# A nanobody against the strands and loops of bL21

Large ribosomal subunit protein bL21 from Actinomycetota posed a problem of mixed chemistry. Along the strands and loops of this site, hydrophobic side chains lay among acidic and basic ones, and covering a polar group costs energy unless a new partner replaces its water. Every structure and effect described here was computed by a predictive model, and none was measured.

Target sequence: MYAIVRSGGRQEKVAVGDTVVMDRQSAELGSNISLPALLVVENGKVTHDAATLSATKVTAEVVSHDRGPKIKIQHYRNKTGYKRRLGHRQELTTVRVTDIKVGK

Starting nanobody: QVQLQESGGGLVQAGGSLRLSCAASGGDDSLYTLAWFRQAPGKAREFAAGIFVRSGVTDYEDSVKGRFTISRDNAKNTMYLQMNSLKPEDTAVYYCAARGGGGFFRIRDAEHYDYWGKGTQVTVSS

Folding the sequences together gives this model.
Amino acid sequence: MYAIVRSGGRQEKVAVGDTVVMDRQSAELGSNISLPALLVVENGKVTHDAATLSATKVTAEVVSHDRGPKIKIQHYRNKTGYKRRLGHRQELTTVRVTDIKVGK
Amino acid sequence: QVQLQESGGGLVQAGGSLRLSCAASGGDDSLYTLAWFRQAPGKAREFAAGIFVRSGVTDYEDSVKGRFTISRDNAKNTMYLQMNSLKPEDTAVYYCAARGGGGFFRIRDAEHYDYWGKGTQVTVSS
């Protein structure tokens, strides 16, 4: 069984037991978050009915918050020097998917 | 350009141990996630173990939990897979994989990895 959830404007697959990275969430370490389900697949059966999905709960536990790899911000300094090279790192949250409960 | 080089594979008796190494080089960007995948003859490539470089969070495929330990030495930029209590079913080519980019991803999904080593053979005889 797996669900398709919305993350950052994209559709992403998750299953119970997955370790998943997403954009920083405000929730504390060890707490649970809910991911909105766009569809659920169980034993080859696809559920995408809106009423069932609104009652469907994808639960994940927050296991870490950290920063991602350094992204090279393209140096715009070649123009006027007002832009400096920056070592930017995305704020990220790692979660473990603990439950997918199909709504009624 | 990130380059990955595996080492430490070989032939070992069932119940024995091996330690695989993956040395990462190239590029000036930090890697975010490192993993070991394995491919047995005639089978699809499967996740074995993964580690998030900065947080140290790990994940293991169920059949290797308690027997395999993934770790990393930041000073050497090297990832290790300690494989204990080896079984004939562990016979496979083991690949080191790395992801440098952020964004959404599943640690167990091979499609989410950007860089791959050439693999090292592990053979476990009964």

Numbering ran sequentially along each chain, without an antibody scheme. Each variant was built on the current lead, initially the starting nanobody, and compared with it. Substitutions were carried forward only where stated.

## CDR3 and CDR2 along the strands

F104->L/F105->W/R106->Y altered CDR3, where F104 lay against target S7, E12, V20 and M22, F105 paired backbones with V21, and R106 formed a salt bridge with D18. Predicted affinity decreased sharply. No reliable pose emerged, so contacts could not single out a cause.

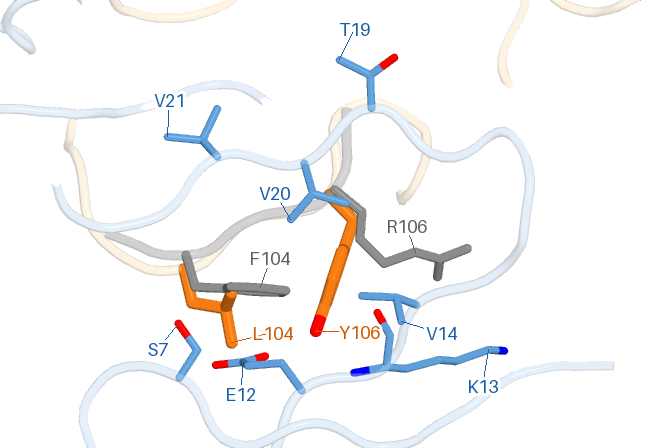
F104->L/R106->Y laid onto the earlier design's pose, with old side chains gray, new ones orange, and target residues including S7, E12 and K13 blue. Dashes in these pictures mark polar contacts in a single prediction; a bond that most other predictions lack is treated as absent in the text.

In CDR2, F52->V/S55->R replaced a ring resting on target T19, V21 and T94 and a serine that grazed S64 and D66. Computed binding went up, and this variant became the current lead. V52 made little contact, but R55 lay along target S64, hydrogen-bonded to the H65 backbone and formed a salt bridge with D66. Binder F104 also gained target V5 and V14. Either the longer reach at 55 or the reduced bulk at 52 may have improved the fit.

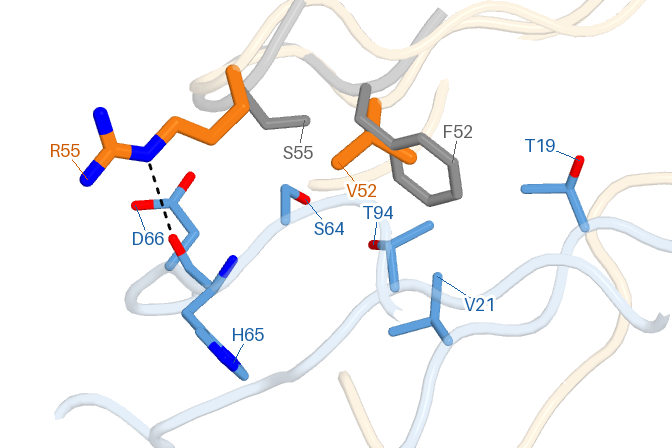
F52->V/S55->R with target T19, V21, S64, H65, D66 and T94.

R55->H/R106->W exchanged the arginines paired with target D66 and D18. Predicted binding was far weaker, and the binder could not be placed with confidence. Removing positive charge opposite both aspartates was a plausible cause.

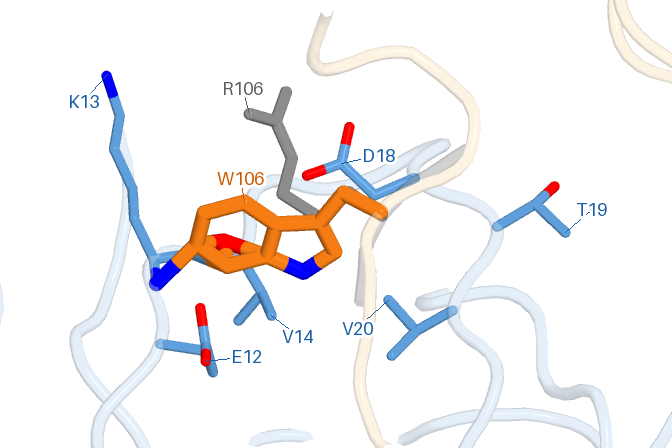
R106->W with target K13, V14 and D18.

## CDR1 and the central patch

L31->F/Y32->D/F105->L changed a CDR1 leucine that brushed target P69, a tyrosine covering V21, G68, P69 and L92, and the CDR3 partner of V21. Predicted affinity was about the same. D32 still met target P69 and L92, while L105 kept the bond to V21, a main-chain interaction that needs no ring.

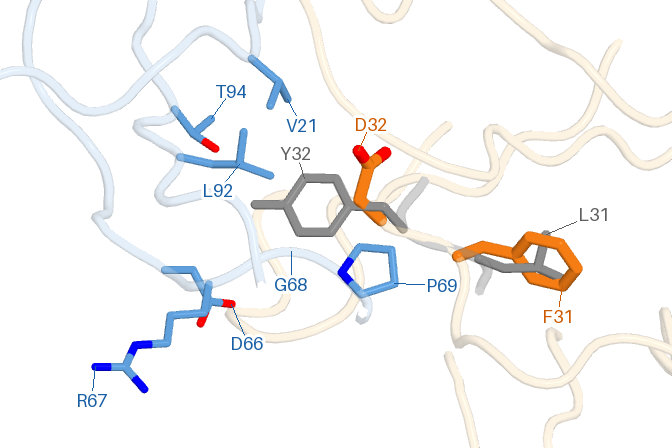
L31->F/Y32->D with target V21, G68, P69 and L92.

D28->Y/F104->N/R106->K involved a CDR1 aspartate with no steady contact, the ring in the patch around target V5, V14, V20 and M22, and the partner of target D18. Computed binding went down. K106 preserved the salt bridge, whereas N104 hydrogen-bonded to target S7 and the D23 backbone but left the valines. Lost packing may have contributed, though the substitutions were not separated.

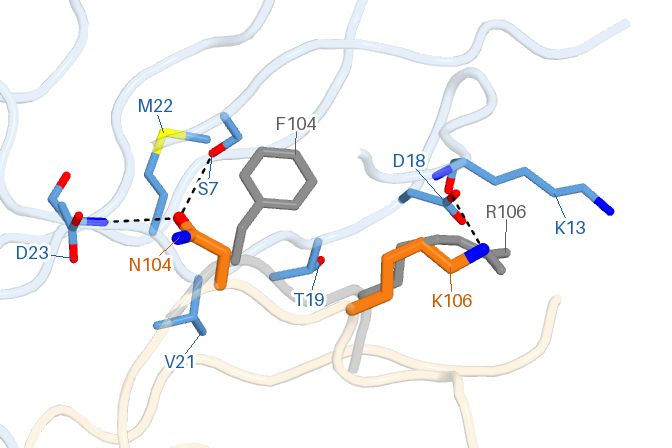
F104->N/R106->K with target S7, K13, D18, M22 and D23.

R55->K/V57->A altered the CDR2 arginine at target S64, H65 and D66 and the valine against V63 and T94. Predicted binding was essentially unchanged. K55 stayed against target D66 with a backbone hydrogen bond, and A57 retained T94, suggesting that the salt bridge from 55 was dispensable.

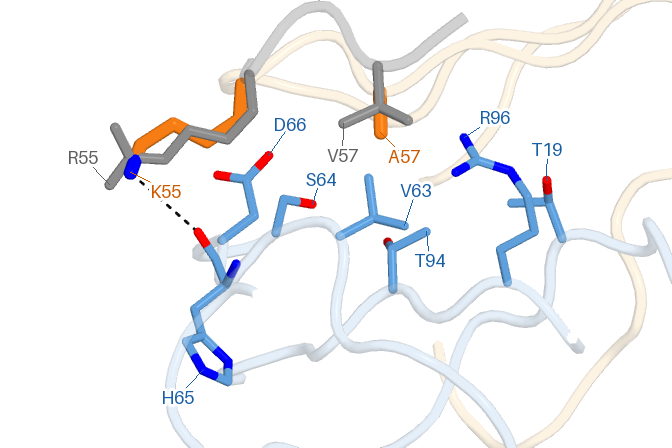
R55->K/V57->A with target V63, S64, D66 and T94.

R54->Y/F104->W replaced a CDR2 arginine bonded to target D66 and the R67 backbone, and enlarged the ring in the central patch. Predicted affinity was lower. Y54 touched D66 without either polar bond, while W104 met the same residues as phenylalanine. The lost bonds or crowding by the larger ring could have been responsible.

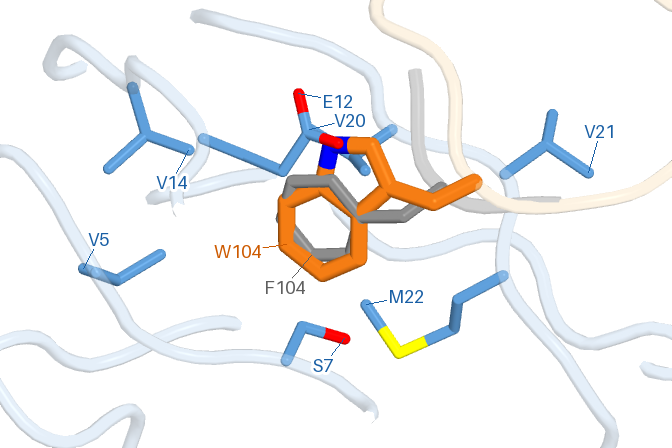
F104->W with target V5, S7, V14, V20 and M22.

## The CDR3 backbone and its neighbors

F105->Y/H112->T added a hydroxyl to the ring on target V21 and replaced a CDR3 histidine that scarcely reached E12. Predicted affinity increased, and both substitutions entered the current lead. Y105 kept the same contacts and T112 had no steady ones, so local contacts did not explain the gain. Elsewhere, binder Y32 gained packing and a hydrogen bond with target D66, perhaps through a small shift in pose.

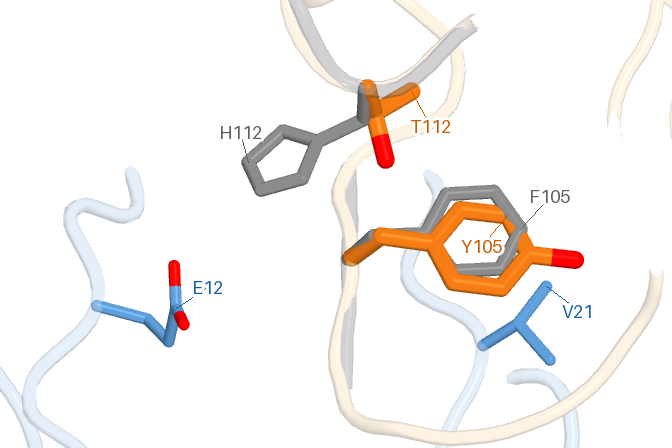
F105->Y/H112->T with target E12 and V21.

G101->T/G102->K/R108->P changed CDR3 where G101 skimmed target P69, Q90 and L92, the G102 backbone bonded to Q90, and R108 grazed G17 and D18. Computed binding went down steeply, leaving no dependable pose. Glycine permits unusual backbone angles and proline restricts them, so the loop may have lost its shape.

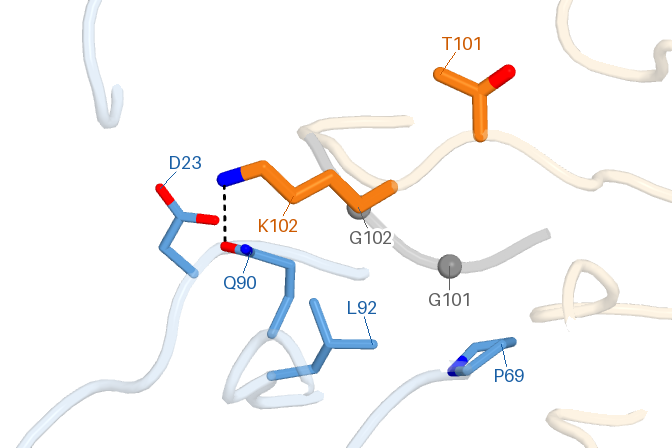
G101->T/G102->K with target D23, P69, Q90 and L92.

G101->P/G103->A/I107->M replaced the same G101, a glycine loosely adjoining target V21 to D23 and Q90, and an isoleucine backbone-paired with T19. Predicted binding was stronger, making this the current lead. P101 settled against target P69 and L92, A103 paired backbones with D23, and M107 held T19. A stiffer loop with longer backbone pairing was a likely explanation, though no single substitution could be credited.

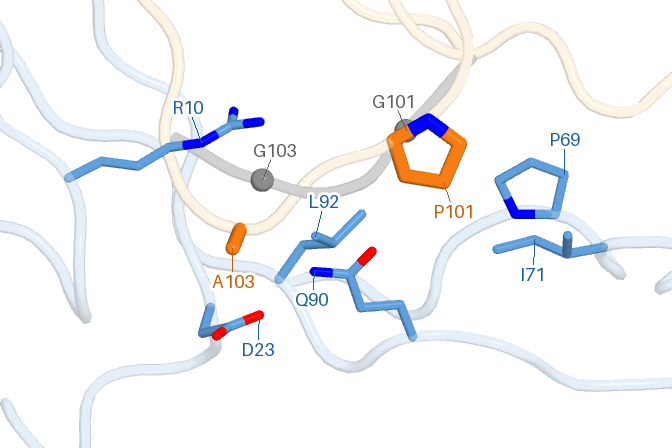
G101->P/G103->A with target D23, P69, Q90 and L92.

T33->V/F104->W changed a CDR1 threonine at the edge of target V21 and the ring in the central patch. Predicted affinity decreased. W104 kept target S7 and M22 and bonded to V21 and D23, but left V5, V14 and V20. Binder D59 also lost its salt bridge with target R96. Tryptophan may have been too bulky to fit without disturbing other contacts.

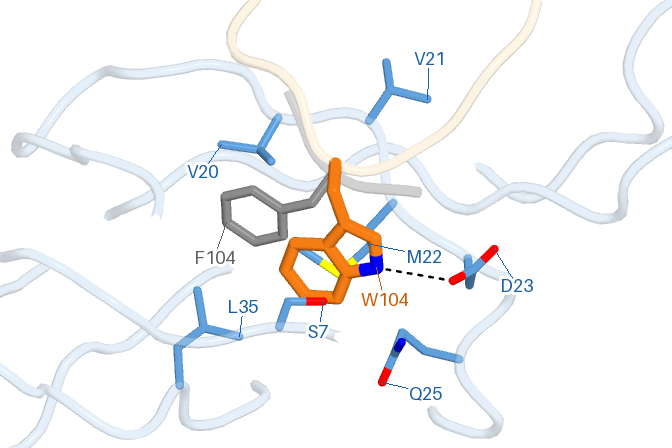
F104->W with target S7, V21, M22 and D23.

L31->T/A103->N replaced the leucine near target P69 and the alanine paired with D23. Computed binding held about level. T31 made no steady contact, and N103 kept the backbone bond while leaning on D23, so there appeared to be room for a modest side chain.

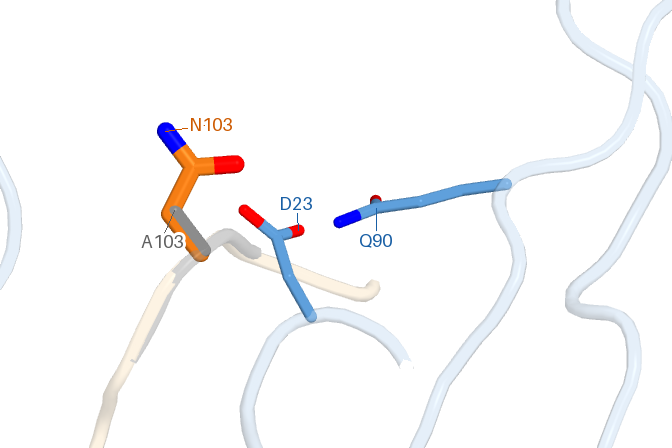
A103->N with target D23 and Q90.

Y32->F/F104->T removed the hydroxyl from the tyrosine bonded to target D66 and the ring from the central patch. Predicted affinity barely moved. F32 kept most of its packing, T104 touched target M22 and hydrogen-bonded to the side chain and backbone of S7, and binder A103 lost its bond to D23. The new polar bonds may have offset the lost ring.

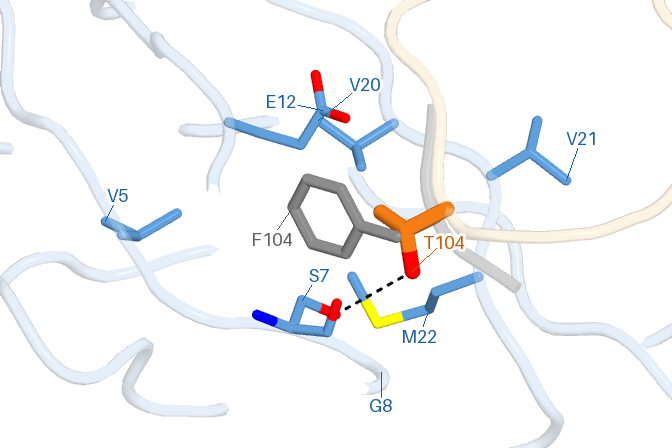
F104->T with target V5, S7, V20 and M22.

## The charged flanks

R54->Y/R106->W put aromatic residues in place of arginines paired with target D66 and D18. Predicted affinity was much lower, with no trustworthy pose. Y54 had earlier been compatible with a defined pose, which pointed tentatively to position 106.

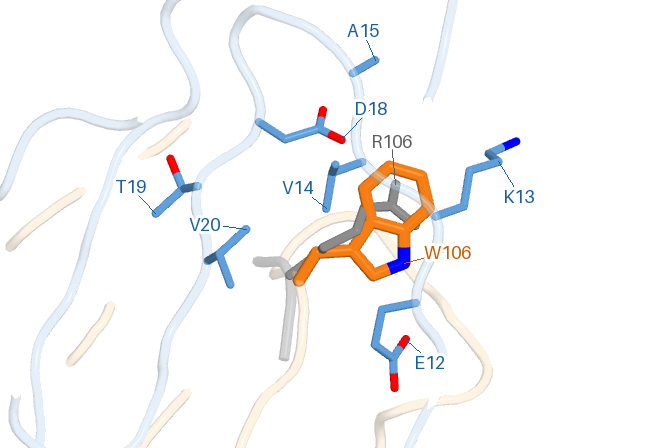
R106->W with target K13, V14, D18 and T19.

G27->N/Y105->R/R106->D changed a CDR1 glycine without steady contacts, the tyrosine on target V21, and the arginine contacting K13, V14 and D18. Predicted binding was far weaker, and the binder's placement was uncertain. An aspartate facing target D18 would probably have been repelled, although R105 could also have contributed.

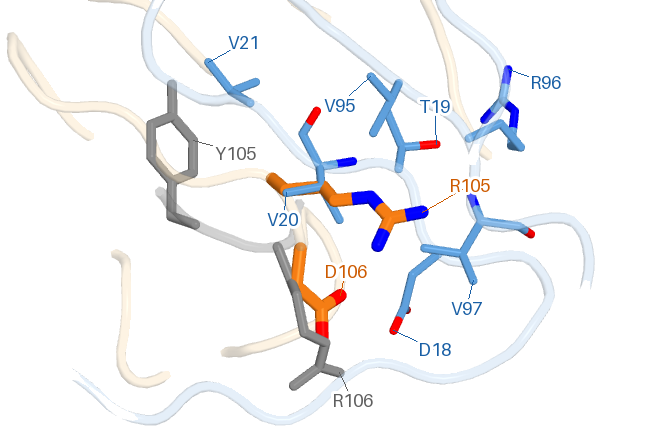
Y105->R/R106->D laid onto the earlier design's pose, with target D18, T19, V20 and V21.

D59->Y/G102->Y replaced the CDR2 aspartate bonded to target T19 and R96 and the glycine bonded to Q90. Computed binding went down greatly. Y59 kept packing against target T19 and bonded to the G17 backbone, but Y102 lost Q90, and binder Y32, V57 and P101 each shed packing. Bulk at 102 may have displaced the loop.

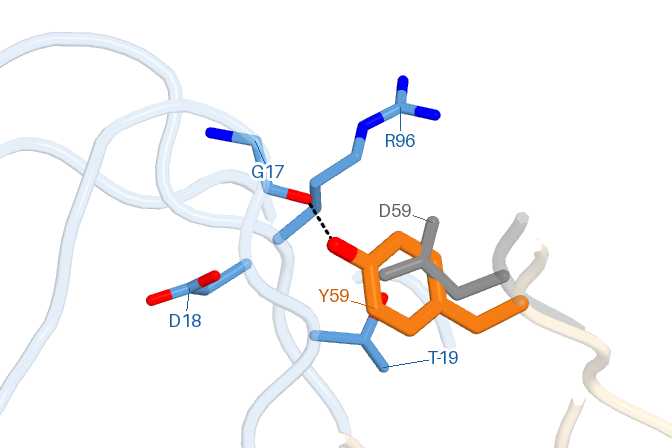
D59->Y with target G17, D18, T19 and R96.

S30->V/D59->L changed a CDR1 serine that brushed target P69 and the same partner of T19 and R96. Predicted affinity stayed similar. V30 remained peripheral, L59 rested on target T19 without polar bonds, and binder R108 gained a salt bridge with target D18. The charge at 59 thus seemed dispensable, suggesting that the preceding loss came from Y102 or the bulk of Y59.

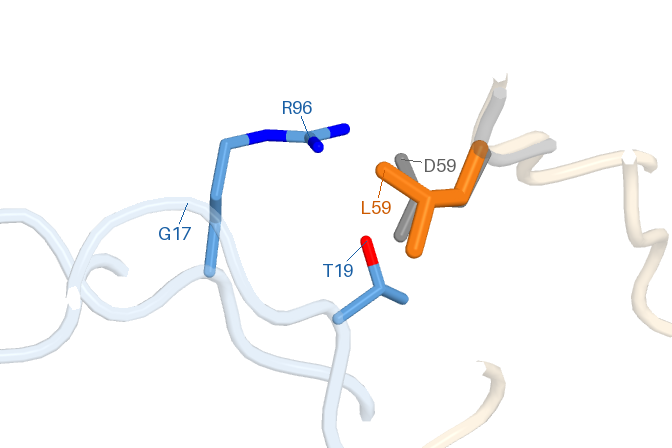
D59->L with target G17, T19 and R96.

## The whole interface

The best design carried F52->V/S55->R/G101->P/G103->A/F105->Y/I107->M/H112->T. Its predicted affinity was far higher than that of the starting nanobody, and its interface was modelled with confidence.

Final nanobody: QVQLQESGGGLVQAGGSLRLSCAASGGDDSLYTLAWFRQAPGKAREFAAGIVVRRGVTDYEDSVKGRFTISRDNAKNTMYLQMNSLKPEDTAVYYCAARGPGAFYRMRDAETYDYWGKGTQVTVSS

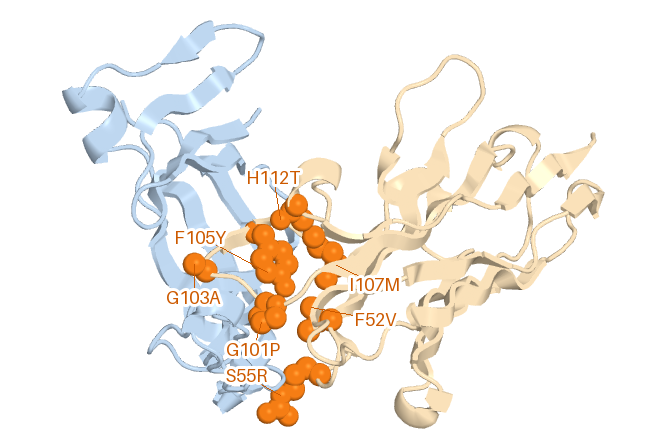
The final complex, with the target pale blue, the binder pale orange, and side chains that differ from the start as orange spheres.

The predictions favored a CDR3 whose backbone at 103, 105 and 107 paired with target D23, V21 and T19. Side chains there had some freedom, with alanine, tyrosine and methionine in the best combination, alongside proline at 101 against target P69 and L92. The clearest preferences, though inferred from combined substitutions, were a positive side chain at 106 facing target D18 and glycine at 102 beside target Q90. Position 104 suited phenylalanine for packing or, in the one background tried, threonine for hydrogen bonding to target S7.

Outside CDR3, the favored arrangement placed binder R54 and a long basic residue at 55 beside target D66, with valine at 52. Binder positions 30, 31, 32, 57 and 59 each tolerated change. The predictions argued against tryptophan at 104, large side chains at 102 and, most consistently, aromatic or acidic residues at 106.